# Designing an antibody Fv against biotin carboxyl carrier protein

The target is the biotin carboxyl carrier protein of acetyl-CoA carboxylase, which ferries biotin between the enzyme's active sites. The site is a mostly acidic patch of strands and loops, with a few arginines and small hydrophobic residues.

Target sequence: MAEIQSPLPGVFYRRPSPDKDPFVRDGDPVETGQVIGLIEVMKQFSEVQADTAGTLRAFEVEDGDMVNPGDVIAVVTES

Starting Fv: VH: QITLKESGPTLVKPTQTLTLTCTVSGFSLSKIRVHWIRQPPGKALEWLGVILRKGSTKYNAAFMSRLTITKDNSKNQVVLTMNNMDPVDTATYYCARLALTIDEEDYWGQGTLVTVSS VL: DIQMTQSPSSLSASVGDRVTITCKASQDIYNFLAWYQQKPGKAPKLLIYDASNRATGVPDRFSGSGYGTDFTFTISSLQPEDIATYFCQQDHDGRATFGQGTKLEIK

Predicted starting complex, target first:
Amino acid sequence: MAEIQSPLPGVFYRRPSPDKDPFVRDGDPVETGQVIGLIEVMKQFSEVQADTAGTLRAFEVEDGDMVNPGDVIAVVTES
Amino acid sequence: QITLKESGPTLVKPTQTLTLTCTVSGFSLSKIRVHWIRQPPGKALEWLGVILRKGSTKYNAAFMSRLTITKDNSKNQVVLTMNNMDPVDTATYYCARLALTIDEEDYWGQGTLVTVSS
Amino acid sequence: DIQMTQSPSSLSASVGDRVTITCKASQDIYNFLAWYQQKPGKAPKLLIYDASNRATGVPDRFSGSGYGTDFTFTISSLQPEDIATYFCQQDHDGRATFGQGTKLEIK
């Protein structure tokens, strides 16, 4: 089990925009480097990427949550 | 070791608001999600809702109009509030930390029976 | 919301029998399914997580299988202490939706 942590403080989003589907859903396969969310800092967006391959087991945060560096974004079951 | 314990009234009159407190010990509430689950006597388990690490909540659609889950990390407490109680809401109420992966264990409170009657 | 349909609702079997309980999800939940044992007056006890993995300390007569929407729980050789109600529970969407339960009795 691997935890994907926030690299930045900011507002987390699971989707590229409010009217789009999430980048990934709980249960989806993920690859290293795959975008799983965004963090907004002062109206600039940074990608959150999976740092291992496997299955996205669960997100620990939702759209609009304030995160700090090191906060767990998601848990991945490694393949 | 994580322990969870439900506290609050055991008898509530119809239309009143139920408030239950789940006190978490042995672990930081800021690092876990907490579920509320109830069971009417002799019936199935009913999931009510969950509060995530950062305070976001998800609710069972059947209850969401009258259900609120909040928490206070500094007190290690999660609070369930359910408005407009009815005799059909008579149940044992549990708070629980449910395992997601092989390295985690389930922790359930002992449960508290809440009776709703005149 | 995801619905879980469990069958049978009750079951009577003899010590030593193989017991099978099934659970169906209303949509694909991958392997995000748990099985719980509940004895009267007690909180539920986790037996199986992620469809097929036994929780710590659970005897190996308990097993689970399945993926997607159809799941099976098996007791390979029923013991007297296995009298309980058994629940499946999905957590694919962060919700802990339970099946209606299977009451298991010993003849």

All the structures and binding outcomes here come from computation, and none has been measured. HC and LC mark the antibody's heavy and light chain residues, and unprefixed residues belong to the target. Numbering is sequential along each chain. Each round is compared with the template, meaning the best design so far.

## The HC loops and the LC contacts near G27

Round 1 tries HC K54->H / LC Y30->F / LC F32->T, and predicted binding is greatly reduced. HC K54 forms a salt bridge with D71, whereas histidine lies against V61 and hydrogen bonds to the M66 backbone. LC F30 shifts from G27 to D28 and P29. The smaller LC T32 keeps G27 but loses the ring's packing on D26 and R57. Lost charge pairing and lost packing could both contribute, and the starting design remains the template.

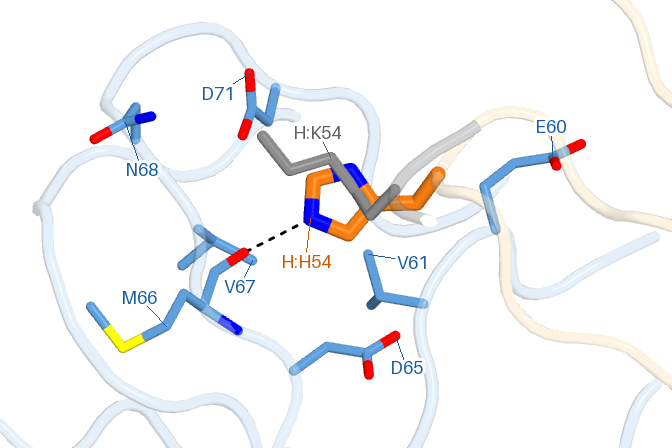
HC K54->H near V61, M66 and D71, with the old side chain gray, the new one orange and target residues blue. Here and below, any dashes link polar atoms that lie close in one sampled model; the text goes by what most predictions agree on, which may be fewer bonds.

Round 2, HC K54->Y / HC S56->R, is predicted to be beneficial. In CDR-H2, tyrosine trades the D71 salt bridge for packing against D71 and V72 and a hydrogen bond to the V72 backbone. Arginine keeps serine's contact with E62, turns its hydrogen bond to D65 into a salt bridge, and reaches the D63 backbone. A broad ring and a long cation plausibly suit this partly hydrophobic, acidic surface, though their effects cannot be separated. Both enter the template.

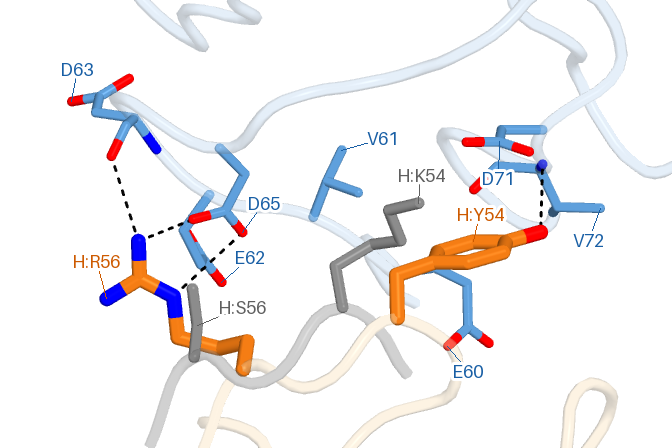
HC K54->Y / HC S56->R with E62, D63, D65, D71 and V72.

With HC R33->Y / HC L100->D in round 3, predicted affinity falls steeply. In the template, HC R33 of CDR-H1 pairs with E60 and hydrogen bonds to the F59 backbone. HC L100 of CDR-H3 rests on R57 and A58, bonding to R57 through its own backbone. The variant cannot be placed reliably, so its contacts are unknown. Removing a cation and adding an anion probably suits this acidic site poorly, and neither is kept.

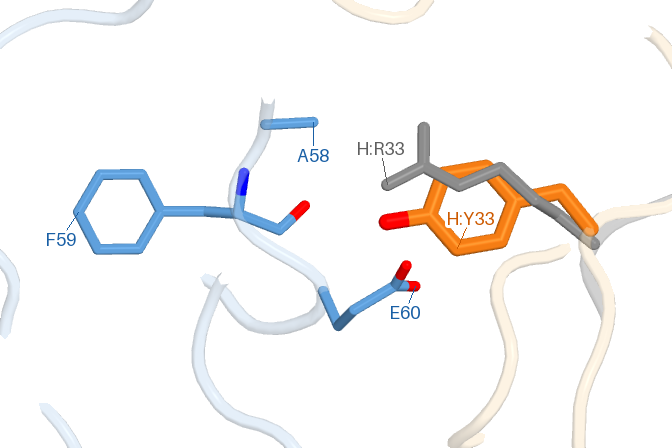
HC R33->Y beside A58, F59 and E60, with the variant overlaid on the earlier design's pose.

Round 4 makes LC Y30->N / LC D50->P, which is expected to hurt badly. In CDR-L1, tyrosine packs against G27 and hydrogen bonds to D28, while asparagine only bonds to the G27 backbone. In CDR-L2, proline gives up the salt bridge to R57 and finds no lasting contact. R57 gains hydrogen bonds from LC Y49 and the LC D91 backbone, but these apparently do not compensate. The template stands.

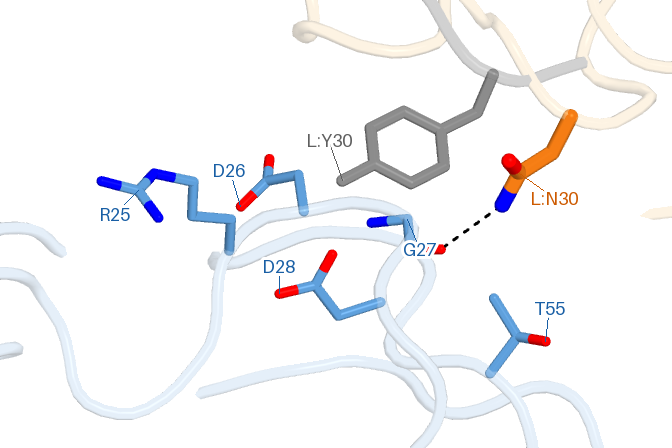
LC Y30->N beside D26, G27 and D28.

In round 5, HC T101->V / HC D103->P, predicted binding is improved. Both positions lie in CDR-H3. Threonine sits against M1, while valine only grazes M1, R57, A58 and E60. Proline settles onto M1, which aspartate hardly reaches. The pair may help by stiffening the loop and removing a negative charge near an acidic target. Both are carried forward, despite the loss of the salt bridge between LC D91 and R57.

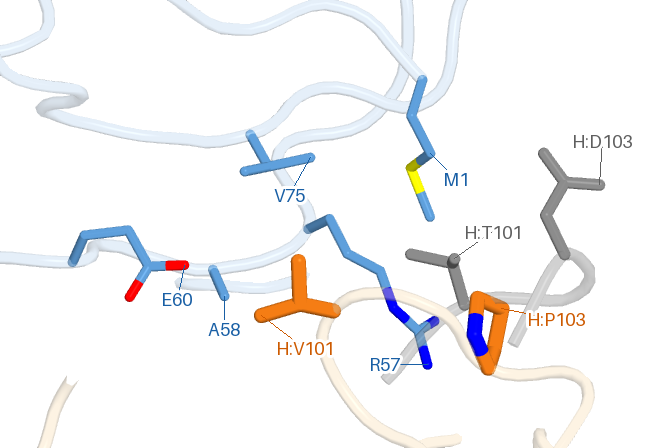
HC T101->V / HC D103->P near M1, R57, A58, E60 and V75, with the old binder overlaid on the new pose.

Round 6 tests HC R53->N / LC D50->S and is predicted to be strongly deleterious. HC R53 pairs with E3 and lies across E60 and V72, while LC D50 pairs with R57. No dependable pose emerges for the variant. Short neutral side chains cannot make either salt bridge, which is a likely explanation, and the pair is dropped.

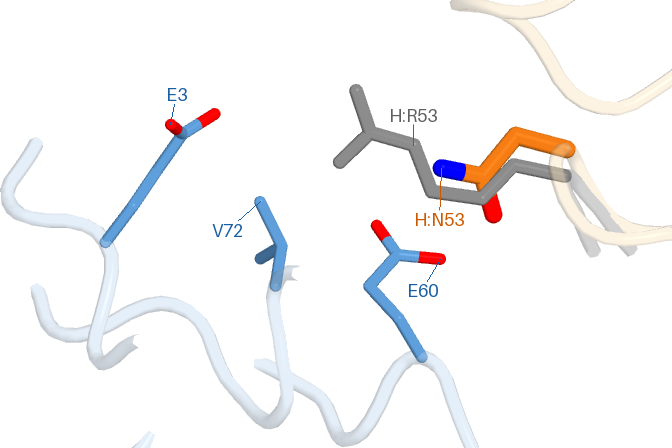
HC R53->N near E3, E60 and V72, with the variant overlaid on the earlier design's pose.

## Around D65 and the D26 loop

Round 7 combines HC R56->S / HC E105->R / LC Y30->G, and predicted affinity falls sharply. Serine still touches E62 and hydrogen bonds to D65, but lacks arginine's salt bridge and its bond to D63. Glycine loses tyrosine's contacts with G27 and D28. HC position 105 makes no persistent contact as either residue, so the contacts say nothing about its role. The template is retained.

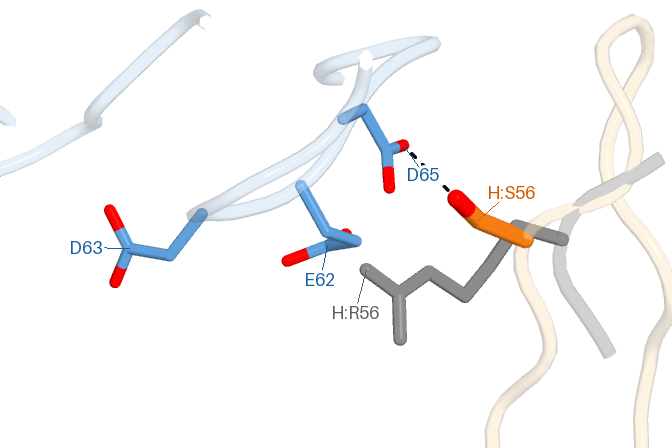
HC R56->S facing E62, D63 and D65.

For round 8, LC H92->Y / LC D93->E in CDR-L3, predicted binding is essentially unchanged. Like histidine, tyrosine packs against D26 and hydrogen bonds to its backbone. Glutamate reaches D26, where aspartate has no stable contact. Elsewhere, LC D91 regains its salt bridge to R57, while the hydrogen bonds from HC L100 to R57 and from LC Y30 to D28 disappear. Gains and losses may cancel, and the pair is not adopted.

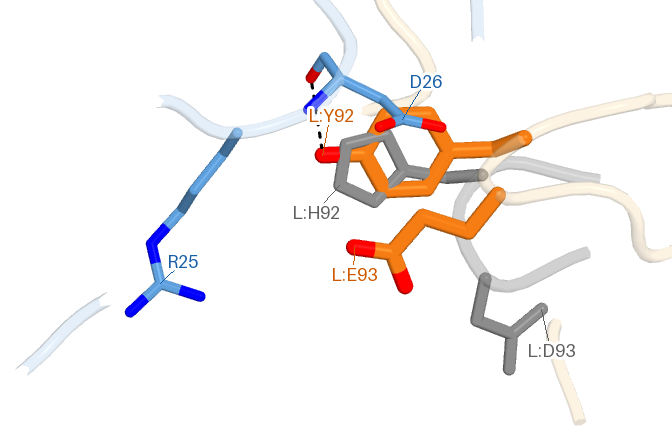
LC H92->Y / LC D93->E beside R25 and D26.

Round 9 brings HC R56->H / LC Y30->R / LC D93->E, and predicted affinity rises. Histidine gives up the D65 salt bridge and the D63 bond, but packs against E62 and D65 and hydrogen bonds to D65. LC R30 stays on G27 and replaces a hydrogen bond to D28 with a salt bridge.

LC E93 now pairs with R14, lies along R25 and D26, and makes backbone hydrogen bonds with D26, despite the nearby like charge. Its extra methylene seems to supply reach that aspartate lacks. The same substitution comes with fewer contacts and no net gain in round 8, so its value may depend on its partners. All three join the template.

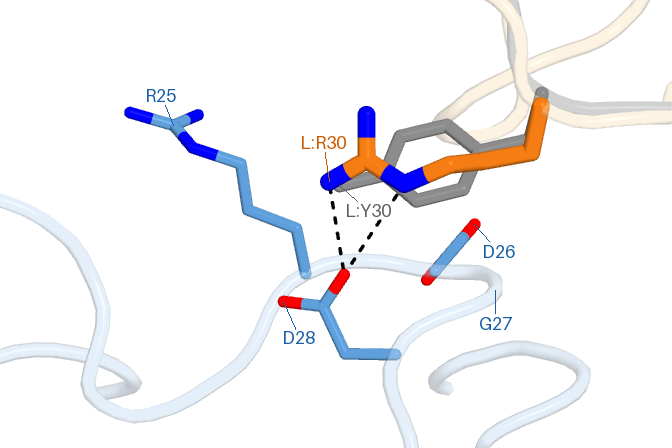
LC Y30->R next to R25, D26, G27 and D28.

## The V72 patch, R57 and CDR-L3

Round 10 restores starting residues with HC Y54->K / HC P103->D / LC E93->D, and is expected to hurt considerably. Lysine recovers the D71 salt bridge but loses the ring's packing across E60, V61, D71 and V72, along with the V72 backbone bond. HC D103 lets go of M1, and LC D93 loses R14, R25 and D26. HC K58 also parts from E62. The restored salt bridge apparently cannot offset so much lost contact, so the template stays.

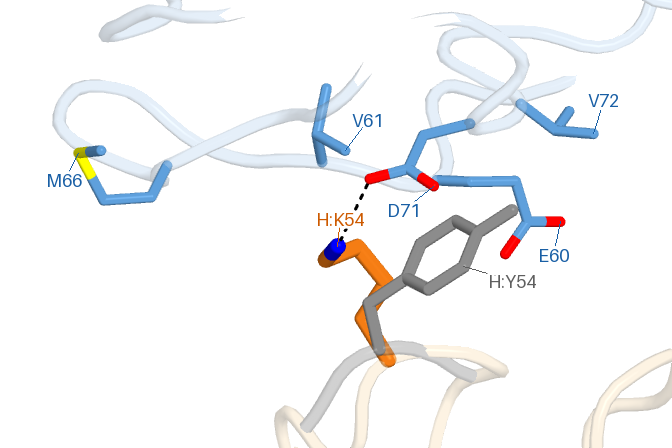
HC Y54->K among E60, V61, M66, D71 and V72.

In round 11, HC Y54->L / LC D50->W / LC H92->K, predicted binding is reduced. Leucine touches V61 and D71 but misses E60 and V72, and it has no hydroxyl to bond with. Tryptophan replaces the R57 salt bridge with packing on R57 and T77. Lysine remains against D26 without bonding to its backbone. Each position loses a polar interaction, which may explain the decline, and none of the three is kept.

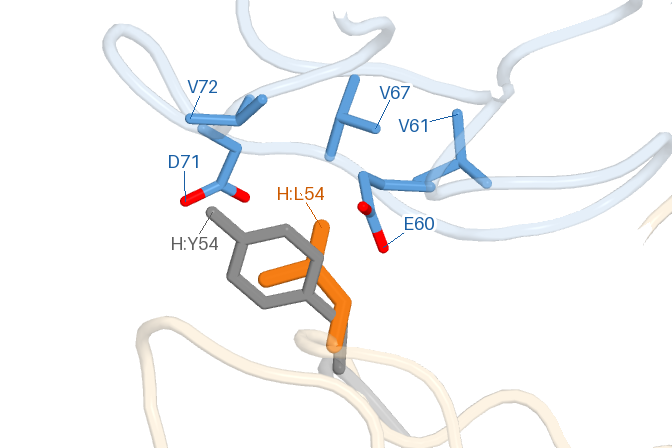
HC Y54->L with E60, V61, V67, D71 and V72.

Round 12, HC H56->S / LC H92->Y / LC E93->D, is predicted to be highly deleterious. Serine holds the D65 hydrogen bond but loses the packing on E62 and D65. LC Y92 only brushes R25 and D26, and LC D93 loses R14 and scarcely meets D26. Tyrosine keeps its D26 contacts beside glutamate in round 8, which suggests that shortening LC position 93 loosens this part of the loop. The variant is set aside.

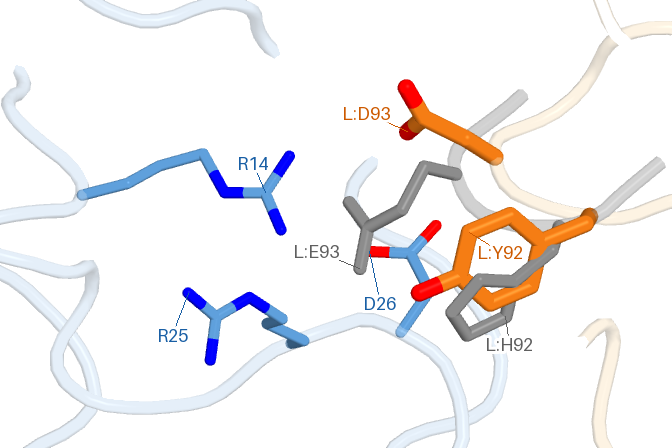
LC H92->Y / LC E93->D near R14, R25 and D26.

With HC Y54->L / LC D50->A in round 13, predicted affinity falls a long way. Leucine again covers only V61 and D71. Alanine offers R57 no partner, and the HC L100 backbone bond to R57 goes too. The drop is larger than in round 11, perhaps because tryptophan at least covers R57, although those variants also differ at LC position 92. The template is unchanged.

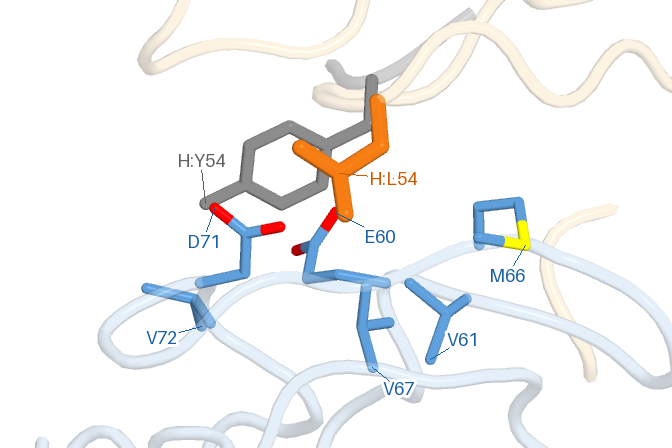
HC Y54->L beside V61, M66, D71 and V72.

## E60, E62 and the LC loops

Round 14 introduces HC L52->Y / HC R53->H and is expected to hurt. Tyrosine keeps leucine's contact with E60 and adds packing and a hydrogen bond to E62. Histidine stays on E60 but loses arginine's salt bridge to E3. HC Y54 also slips off E60, and LC E93 loses a backbone bond to D26. These losses seem to outweigh the new E62 contacts, and neither substitution is retained.

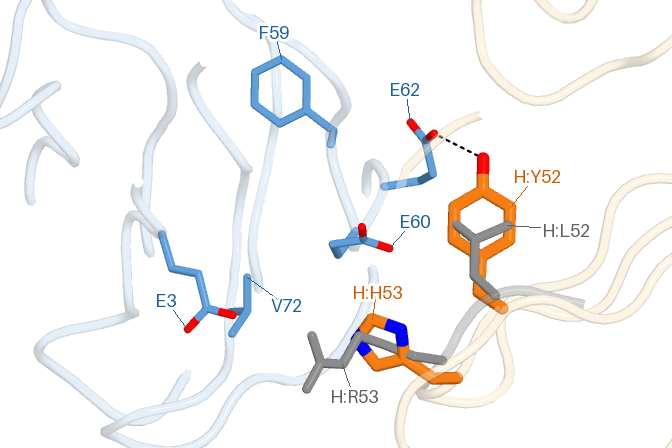
HC L52->Y / HC R53->H with E3, F59, E60, E62 and V72.

Round 15 makes HC K58->V / LC H92->I, and predicted binding is reduced. Lysine in CDR-H2 lies against E62 and pairs with its charge, whereas valine makes no consistent contact. Isoleucine touches D26, but its side chain cannot supply histidine's hydrogen bond. Hydrophobic residues appear poorly matched to these polar partners, even with a few contacts gained elsewhere. The template stands.

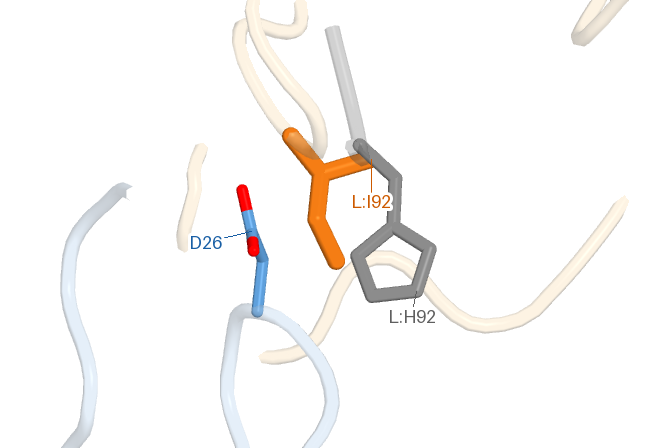
LC H92->I next to D26.

Round 16, LC R30->K / LC E93->Y, is predicted to be strongly deleterious. Lysine preserves the D28 salt bridge and exchanges packing on G27 for a bond to its backbone. Tyrosine touches only R25, losing glutamate's R14 salt bridge and D26 hydrogen bonds. LC F32 and LC H92 also stop packing against D26. The contacts point to LC position 93, though the round does not isolate it. Neither is adopted.

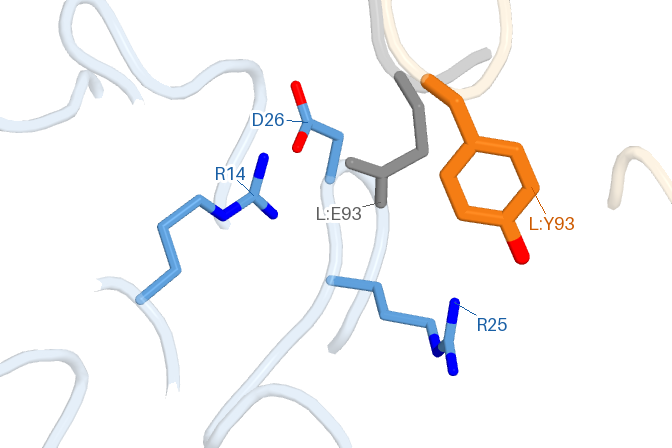
LC E93->Y facing R14, R25 and D26.

## The whole interface

The best design is the template from round 9, whose predicted binding is greatly improved over the start. It carries HC K54->Y / HC S56->H / HC T101->V / HC D103->P / LC Y30->R / LC D93->E.

Final Fv: VH: QITLKESGPTLVKPTQTLTLTCTVSGFSLSKIRVHWIRQPPGKALEWLGVILRYGHTKYNAAFMSRLTITKDNSKNQVVLTMNNMDPVDTATYYCARLALVIPEEDYWGQGTLVTVSS VL: DIQMTQSPSSLSASVGDRVTITCKASQDIRNFLAWYQQKPGKAPKLLIYDASNRATGVPDRFSGSGYGTDFTFTISSLQPEDIATYFCQQDHEGRATFGQGTKLEIK

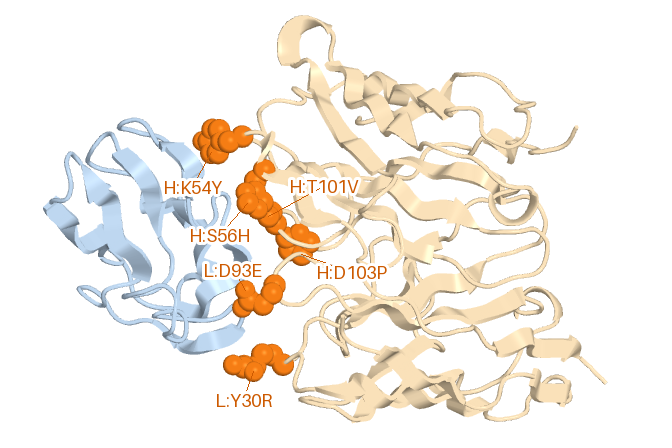
The final complex, with the target pale blue, the binder pale orange and side chains that differ from the start as orange spheres.

Every round changes several residues, so preferences at single positions are inferences. On the heavy chain, the predictions favor cations facing the target's acids: HC R33 at E60, HC R53 at E3 and HC K58 at E62. They favor tyrosine at HC position 54, where it both packs and bonds to the V72 backbone, and histidine or arginine over serine at HC position 56, beside D65. In CDR-H3, they favor the nonpolar HC L100, HC V101 and HC P103 against A58, V75 and M1.

On the light chain, the favored arrangement has LC R30 pairing with D28, the LC F32 ring covering D26, G27 and R57, and LC D50 pairing with R57. LC position 92 is best served by a side chain that hydrogen bonds to the D26 backbone, and LC position 93 by an acid long enough to reach R14.

The predictions disfavor designs that remove the acid at LC position 50, strip the cations facing E3, E60 and E62, or shrink well-packed rings. Charge matching alone is an incomplete guide, since the favored HC Y54 and HC H56 each replace a salt bridge with packing and a hydrogen bond.